# Tuning an antibody Fv against a DUF167 protein

The target is a DUF167 domain-containing protein from Candidatus Pacearchaeota.

Target sequence (residues unprefixed): MKSDVVVKVKPGSIKRSIEHFGENRYLIKTDSINNDEINKDVLFMLSKYMGVPTTKLEFKSGISSNDKILQII

Starting Fv (heavy chain H: and light chain L:, each numbered sequentially): VH: QVQLVQSGAEVKKPGASVKVSCKASGYTSTGLPLSWVRQAPGQGIEWMGWILPNFGFTNYAQKVQGRVTMTTDRSTSTAYMDLRSLRSDDTAVYYCARPRIIDDSIIDIEEYELVWGQGTTVTVSS VL: DVVMTQSPLSLPVTLGQPASISCRSSQSDPDFDLSDFLNWFQQRPGQSPRRLIYKASNRASGVPDRFSGSGSGTDFTLKISRVEAEDVGFYYCMQYLEMPQTFGGGTKVEIK

Here is the predicted structure of the unmutated complex.
Amino acid sequence: MKSDVVVKVKPGSIKRSIEHFGENRYLIKTDSINNDEINKDVLFMLSKYMGVPTTKLEFKSGISSNDKILQII
Amino acid sequence: QVQLVQSGAEVKKPGASVKVSCKASGYTSTGLPLSWVRQAPGQGIEWMGWILPNFGFTNYAQKVQGRVTMTTDRSTSTAYMDLRSLRSDDTAVYYCARPRIIDDSIIDIEEYELVWGQGTTVTVSS
Amino acid sequence: DVVMTQSPLSLPVTLGQPASISCRSSQSDPDFDLSDFLNWFQQRPGQSPRRLIYKASNRASGVPDRFSGSGSGTDFTLKISRVEAEDVGFYYCMQYLEMPQTFGGGTKVEIK
Repeated sequence: MKSDVVVKVKPGSIKRSIEHFGENRYLIKTDSINNDEINKDVLFMLSKYMGVPTTKLEFKSGISSNDKILQII
Repeated sequence: QVQLVQSGAEVKKPGASVKVSCKASGYTSTGLPLSWVRQAPGQGIEWMGWILPNFGFTNYAQKVQGRVTMTTDRSTSTAYMDLRSLRSDDTAVYYCARPRIIDDSIIDIEEYELVWGQGTTVTVSS
Repeated sequence: DVVMTQSPLSLPVTLGQPASISCRSSQSDPDFDLSDFLNWFQQRPGQSPRRLIYKASNRASGVPDRFSGSGSGTDFTLKISRVEAEDVGFYYCMQYLEMPQTFGGGTKVEIK
């Protein structure tokens, strides 16, 4: 399904950034180390990159992991 | 570094269609949205919609819903905006825009910037 | 969508005098400061918009220091301390805190 978004997170990074690796894979660097703040940053940065509201992005798996899958609803 | 080059000016009659192209030179990331806006003479910018090519999504402004189709061609790195059933109030300069990228596929969240095409003048007159 | 309201829509100004443009957002965010996601653009006649100010108050590269931005919360201001002939054109605020990004209606600056 083309709505899946695959994310790898690097917490504790100096600067926030998002990088696209072709198709549906992203690397997200966040300065947060708190799991709830990391998940907010993931939604935020995907929203900025993809141009969709955060309410259209839903975690499919990996809420407590650095390897996450989201979907566009 | 990345430039968006649009097709040339068009003069159309009411009821006709126009298809404006927007070709990206340099990087061809398909994970970024491409937006279309327009600016009528003497007026501000009006958002028309966007396309997210990698996921097959489009979103159109209500004012043009049903008359506009936005597509992309990955082999030529070109986006298209097709506006049908033209009216005189569609007379405008049409722009494509997308987020500026660094190092092939990174956007700077802190200094977010748009890269704009040069504009395509569409004149609709009898 | 977030609505950005600019005023005035038309700003005739005498050469060498100051100009001030306001921009107000319809909403704020409890977790993020809108000023970190507010840009100002200049659009000269016949040209594409160019960024003047980012993060509400930081001048972009190559922008003269007669341009300044300020504001917080939902209210923001762009000032030109002494208007020059090349400053004629449209000015827009833009927010990108809540996607899709949205623009103010624009302010037309002209010499009277």

Every structure and effect described here is a computed prediction, not a measurement.

## CDR-H2 and the light-chain loops

Is H:L52R + L:L97I enhancing, neutral or detrimental for affinity?

Prediction: Detrimental. In the starting design, H:Leu52 rests against the target's Met50, and the backbone of L:Leu97 hydrogen-bonds to Lys48. The candidate cannot be placed reliably on the target. A long, charged arginine may fit poorly beside methionine, though either replacement could be responsible.

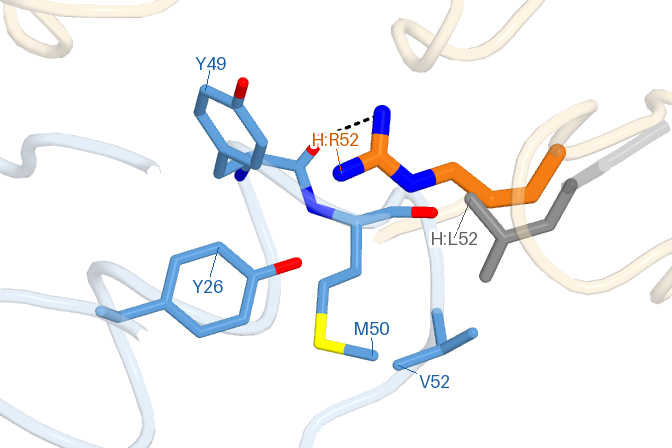
H:L52R, with the old side chain gray, the new one orange, and target residues Tyr26, Tyr49, Met50 and Val52 blue. Dashes in these pictures mark polar contacts in a single prediction; the text goes by what most predictions agree on, which may be fewer bonds.

Is H:G31L + H:F55Q better, worse or the same as the running best?

Prediction: Worse. H:Phe55 covers a broad patch including Val5, Met50 and Ile72, while H:Gly31 grazes His20, Tyr26 and Tyr49. No dependable complex emerges after the change. Polar glutamine may cover that greasy patch poorly, and leucine may need room that glycine does not.

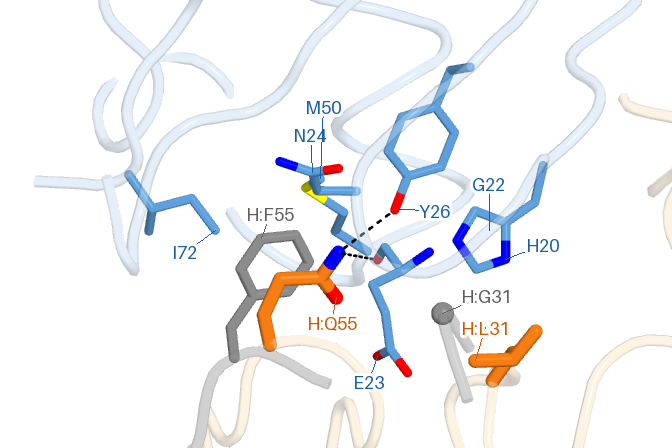
H:G31L + H:F55Q near target His20, Asn24, Tyr26, Met50 and Ile72.

Does H:Y112N + L:F37I damage binding?

Prediction: It does; binding suffers. L:Phe37 lies against Phe44, and H:Tyr112 brushes Lys48. With both rings removed, the binding geometry becomes uncertain. Flat aromatic surfaces may matter here, since they pack well against other rings and lysine's hydrocarbon stem.

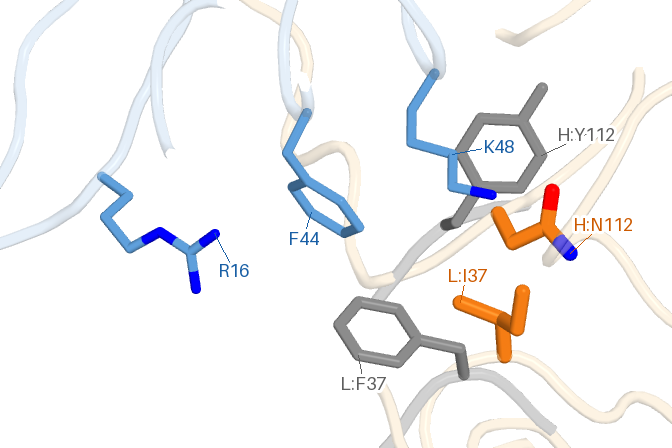
H:Y112N + L:F37I with target Arg16, Phe44 and Lys48.

Which bin fits H:N54V + L:E98L: stronger binder, weaker binder or no change?

Prediction: No real change. Valine keeps H:Asn54's packing against Glu23 but cannot make its hydrogen bond to that residue's backbone. L:Leu98 loses the glutamate's faint contact with Pro53. A new hydrogen bond from the L:Tyr96 backbone to Lys48 may compensate. Neither replacement is kept.

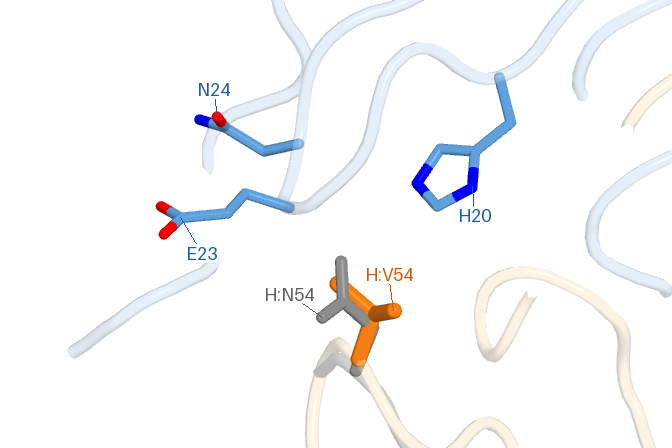
H:N54V beside target His20, Glu23 and Asn24.

How is binding affected by H:F55L + H:I106V?

Prediction: It isn't, really. H:Leu55 retains only Asn24 from the phenylalanine's broad patch, and H:Val106 meets Glu19 as isoleucine does. Neighbours trade some packing for hydrogen bonds, from H:Gly31 to Tyr49 and from H:Trp50 to the Met50 backbone, which may offset the lost ring. The running best is unchanged.

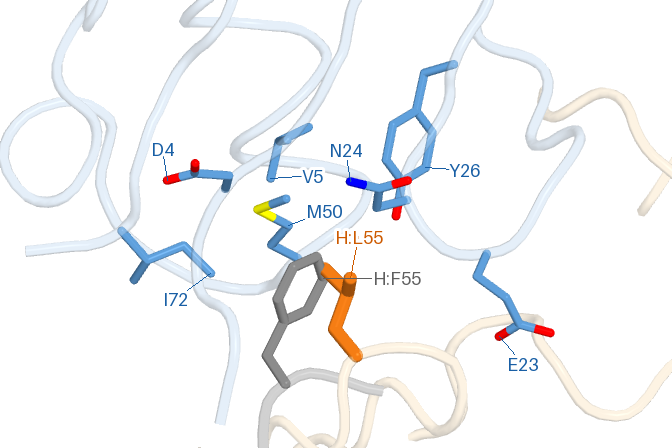
H:F55L among target Val5, Asn24, Tyr26, Met50 and Ile72.

Does H:F57L + L:D31W weaken the interaction?

Prediction: Yes, it weakens it. H:Phe57 leans on Ile72, and L:Asp31 sits just within reach of Lys40. The candidate has no trustworthy bound arrangement. Leucine may fall short of Ile72, or bulky tryptophan may suit the lysine less than a negative charge does.

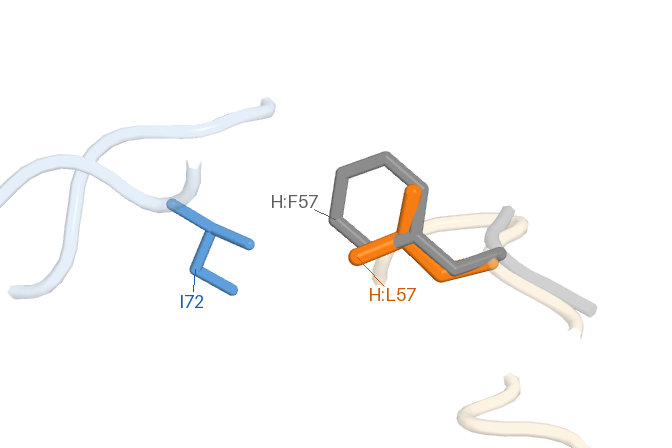
H:F57L next to target Ile72.

## CDR-H3 and the loops around it

Would you class H:G31D + H:D108L as enhancing, neutral or detrimental?

Prediction: Detrimental. H:Gly31 lies close to His20, Tyr26 and Tyr49, whereas H:Asp108 has no consistent partner. The new complex is too uncertain to read. As with leucine earlier, a side chain at H:31 may crowd the target, but the lost charge at H:108 could also matter.

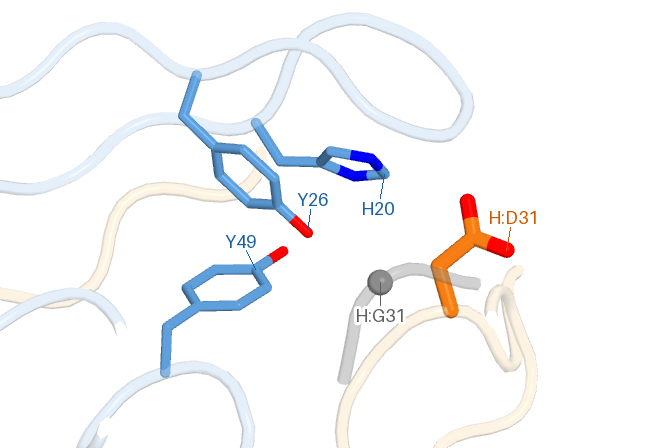
H:G31D facing target His20, Tyr26 and Tyr49.

Does H:F57Y + H:I107L bind better, worse or the same as the running best?

Prediction: Better. H:Tyr57 preserves the contact with Ile72. H:Leu107 keeps the isoleucine's packing against Tyr49, adds Lys48, and forms a backbone-to-backbone hydrogen bond with Ile18 on a target strand. Nearby, H:Ser105 gives up some contact with His20 and hydrogen-bonds to Glu19. Leucine branches farther from the backbone than isoleucine, which may help the loop pair with the strand, though the tyrosine could contribute too. Both replacements carry forward.

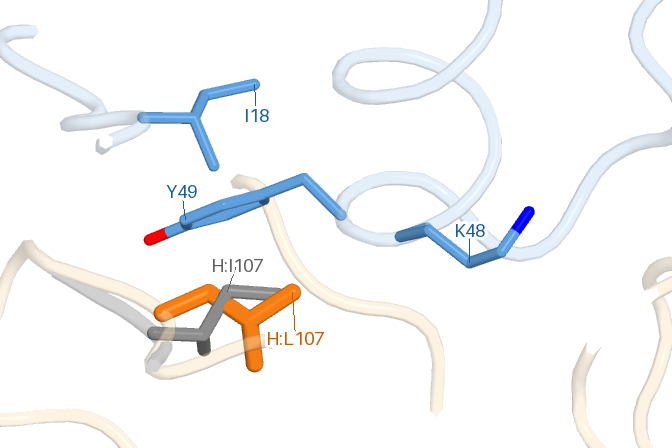
H:I107L with target Ile18, Lys48 and Tyr49.

Is L:Y96R + L:L97R a stronger binder, a weaker binder or no change?

Prediction: Weaker binder. L:Tyr96 packs against Lys48, and the L:Leu97 backbone hydrogen-bonds to it. Both contacts disappear: L:Arg96 finds no lasting partner, and L:Arg97 only skims Pro53. Two added positive charges are plausibly unwelcome beside a lysine.

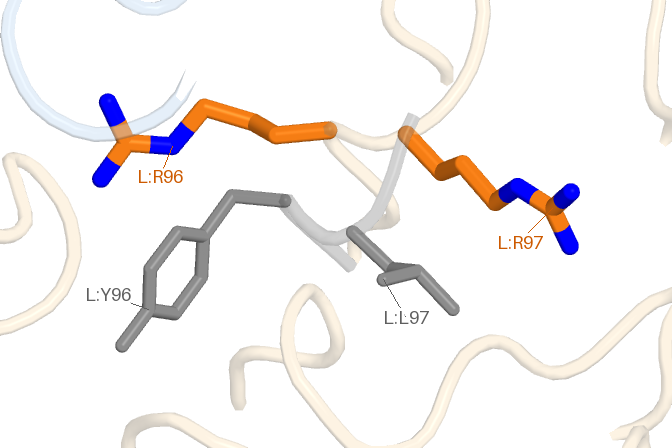
L:Y96R + L:L97R, with the old binder laid onto the new pose.

What does H:I101L + H:I109G do to binding?

Prediction: It affects it very negatively. H:Ile109 nestles against Phe44 and Met45 on a target helix, while H:Ile101 only grazes Tyr49. The candidate finds no convincing placement. Glycine removes a hydrophobic side chain and loosens the loop, making it the likelier cause, although it is not tested alone.

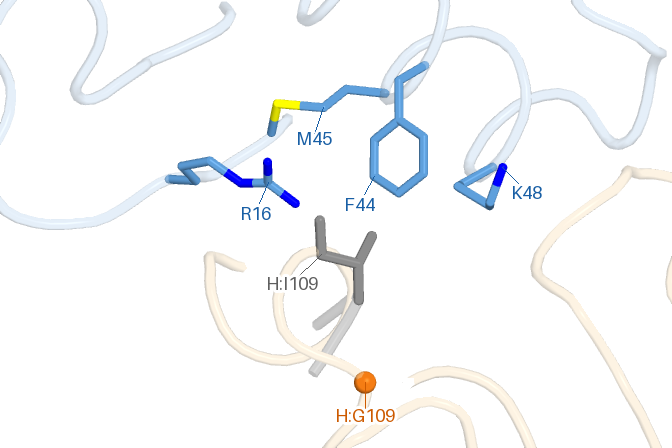
H:I109G laid onto the earlier design's pose, with target Arg16, Phe44, Met45 and Lys48.

Does H:G31N + H:Y57F loosen the binder's hold?

Prediction: Yes, it weakens the interaction greatly. H:Gly31 lightly touches His20, Tyr26, Tyr49 and Met50, and H:Tyr57 rests on Ile72. Afterwards, the Fv's position is unclear. Phenylalanine at H:57 is compatible with the starting complex, so suspicion again falls on crowding at H:31, though losing the hydroxyl may add to the cost.

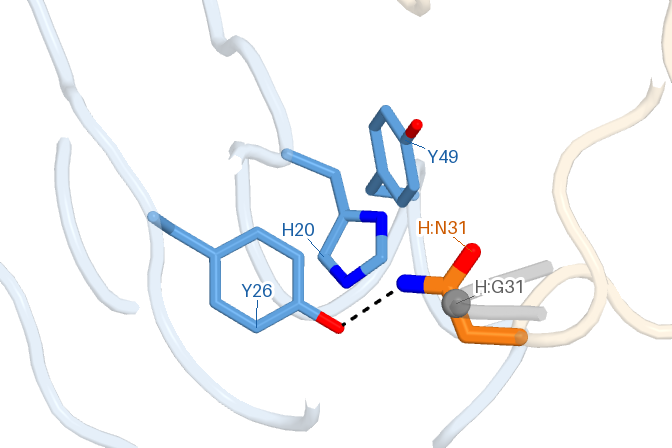
H:G31N near target His20, Tyr26 and Tyr49.

Does H:I106L + L:L97Y harm binding?

Prediction: It does; binding suffers. H:Leu106 still packs against Glu19, and L:Tyr97 keeps the backbone hydrogen bond to Lys48. These unchanged contacts do not explain the drop, although L:Phe32 does lose its contact with Phe44.

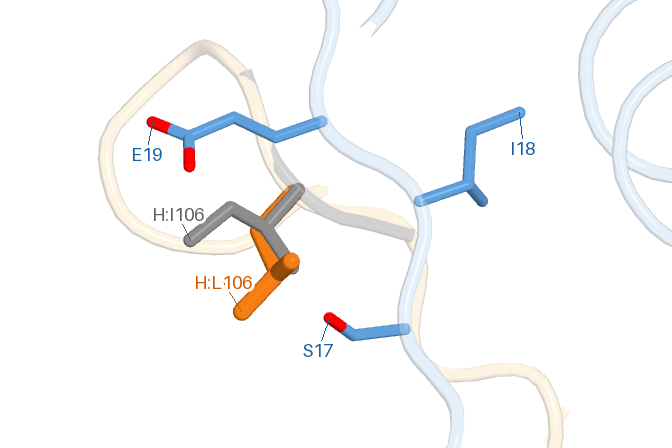
H:I106L alongside target Ser17, Ile18 and Glu19.

## The target's Arg16, Lys48 and Tyr49

Is the effect of L:F37Y + L:Q101D enhancing, neutral or detrimental?

Prediction: Enhancing. L:Tyr37 keeps the ring against Phe44 and adds packing and a hydrogen bond with Arg16. Where L:Gln101 has no stable contact, aspartate forms a salt bridge with Lys48. The Fv shifts, pairing the backbones of H:Ile109 and Arg16 while shedding some heavy-chain contacts with Glu23, Met50 and Val52. Both replacements offer oxygen atoms to positive target groups, a plausible source of the gain, and both join the running best.

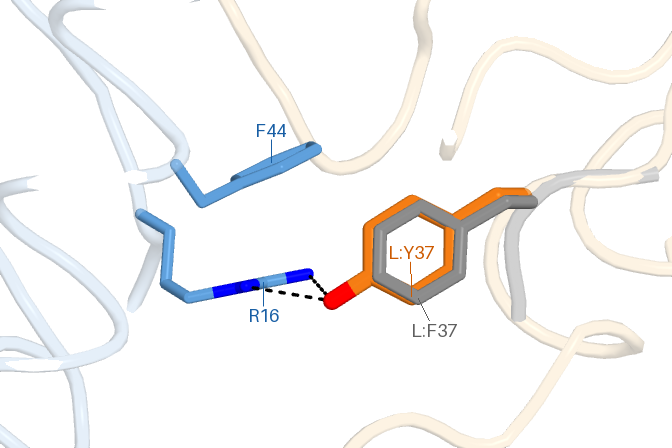
L:F37Y with target Arg16 and Phe44, the old binder laid onto the new pose.

Compared with the running best, is H:L32V + H:D104P better, worse or the same?

Prediction: Worse. H:Val32 still meets Tyr49 as leucine does, but H:Pro104 loses the aspartate's slight contact with it. H:Ser105 and H:Ile109 actually gain interactions, so the contacts offer no clear explanation. Proline may restrict the loop, or the shorter valine may pack less snugly.

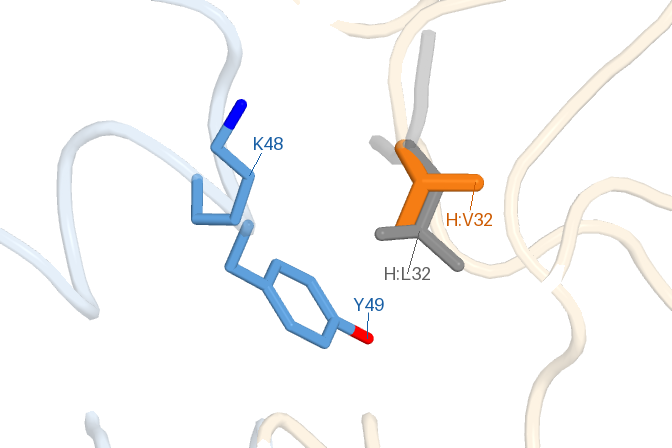
H:L32V beside target Lys48 and Tyr49.

## From the Gly51 loop across to Lys40

Is binding damaged by H:L52S + H:I106T?

Prediction: It isn't; binding improves greatly. In the running best, H:Leu52 simply rests against Gly51. Serine keeps that contact and hydrogen-bonds to the backbones of Met50 and Gly51, while H:Tyr57 gains packing against Val52. H:Thr106 exchanges the isoleucine's packing against Glu19 for glancing contacts along that strand and with Tyr49. A small hydroxyl seems well suited to exposed backbone at the helix end, though the threonine's share cannot be separated. Both replacements are kept.

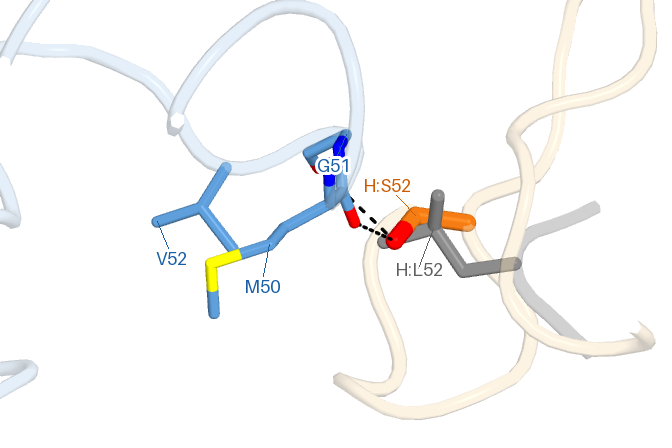
H:L52S with target Met50, Gly51 and Val52.

Where does L:D31Y + L:Y96H belong: stronger binder, weaker binder or no change?

Prediction: Weaker binder. L:Asp31 now forms a salt bridge with Lys40, and tyrosine retains the packing without the charge pairing. L:His96 preserves the backbone hydrogen bond to Lys48. The lost salt bridge is the likeliest reason, consistent with the earlier candidate carrying tryptophan at L:31.

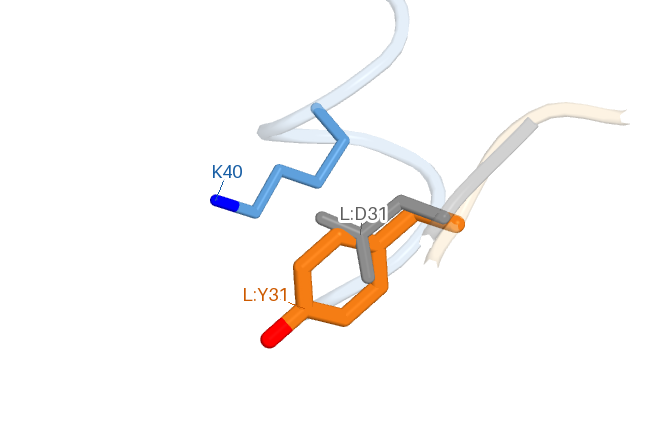
L:D31Y facing target Lys40.

How does binding respond to H:S29G + H:L107W?

Prediction: Very negatively. Neither residue at H:29 holds a target contact, and H:Trp107 keeps the leucine's interactions with Ile18, Lys48 and Tyr49. The losses lie elsewhere: hydrogen bonds from H:Ser52 to Gly51 and H:Ser105 to Tyr49, and H:Phe55's packing against Val52. The large indole may nudge the surfaces out of register, or glycine may unsettle CDR-H1.

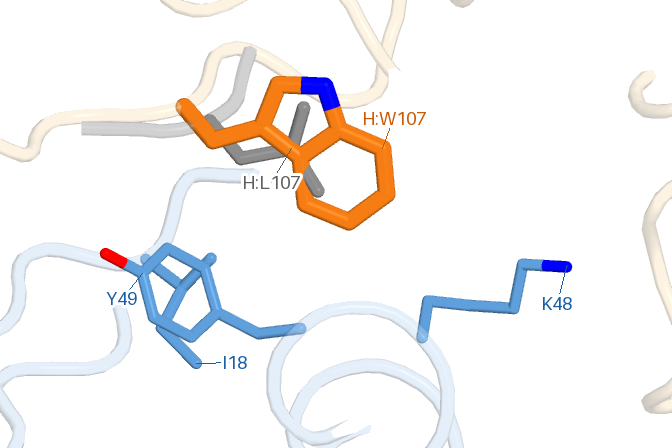
H:L107W among target Ile18, Lys48 and Tyr49.

Does H:L32W + H:Y57F weaken the interaction with the target?

Prediction: Yes, it does. H:Trp32 stays against Tyr49, like the leucine. H:Phe57 keeps the tyrosine's contacts with Val52 and Lys56 but trades Pro53 for Ile72. Both candidates that restore this phenylalanine lose ground, hinting that the hydroxyl helps position the ring, but both also enlarge a CDR-H1 residue.

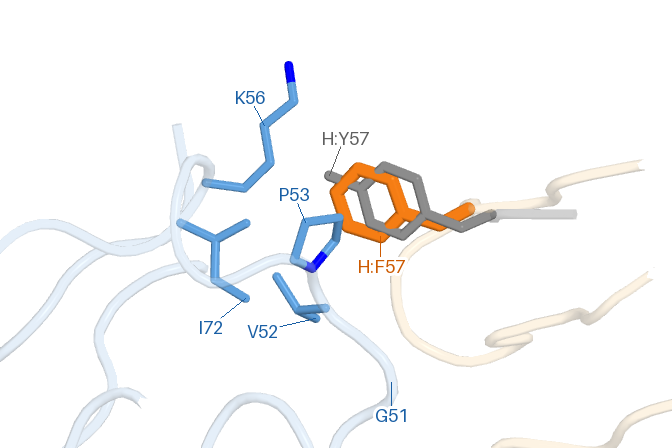
H:Y57F near target Val52, Pro53, Lys56 and Ile72.

## The whole interface

The best design carries H:L52S + H:F57Y + H:I106T + H:I107L + L:F37Y + L:Q101D. Its interface is confidently modelled, and it is predicted to bind far better than the start.

Final sequence: VH: QVQLVQSGAEVKKPGASVKVSCKASGYTSTGLPLSWVRQAPGQGIEWMGWISPNFGYTNYAQKVQGRVTMTTDRSTSTAYMDLRSLRSDDTAVYYCARPRIIDDSTLDIEEYELVWGQGTTVTVSS VL: DVVMTQSPLSLPVTLGQPASISCRSSQSDPDFDLSDYLNWFQQRPGQSPRRLIYKASNRASGVPDRFSGSGSGTDFTLKISRVEAEDVGFYYCMQYLEMPDTFGGGTKVEIK

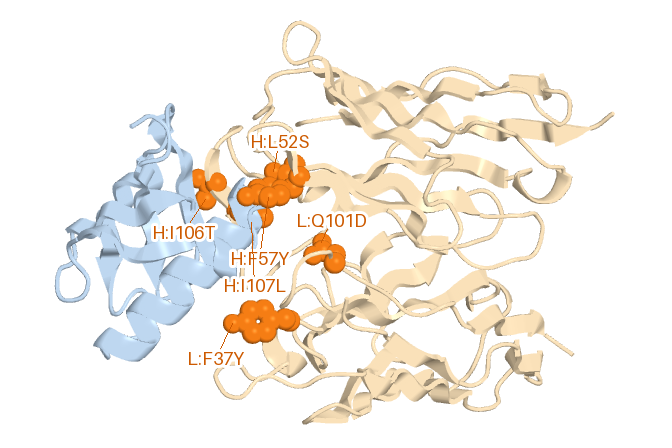
The final complex, with the target pale blue, the binder pale orange and the changed side chains as orange spheres.

What does this target want from a binder? Replacements come in pairs here, so preferences at single positions are inferences.

The predictions favor a CDR-H3 whose backbone pairs with Arg16, Ile18 and His20, with medium-sized hydrophobic side chains, H:Leu107 and H:Ile109, against the helix bearing Phe44, Met45 and Tyr49. They favor acidic partners for the surrounding positive charges: H:Asp108 for Lys15, H:Glu110 for Arg16, L:Asp31 for Lys40 and L:Asp101 for Lys48. Tyrosine at L:37 serves both Phe44 and Arg16. In CDR-H2, they favor a small hydrogen-bonding residue at H:52 for the backbone of Met50 and Gly51, with the rings of H:Phe55 and H:Tyr57 covering the hydrophobic surface around Val52.

The predictions argue against adding a side chain at H:31, placing positive charges near Lys48, removing the acid at L:31, putting a bulky ring at H:107 or stripping the side chain from H:109.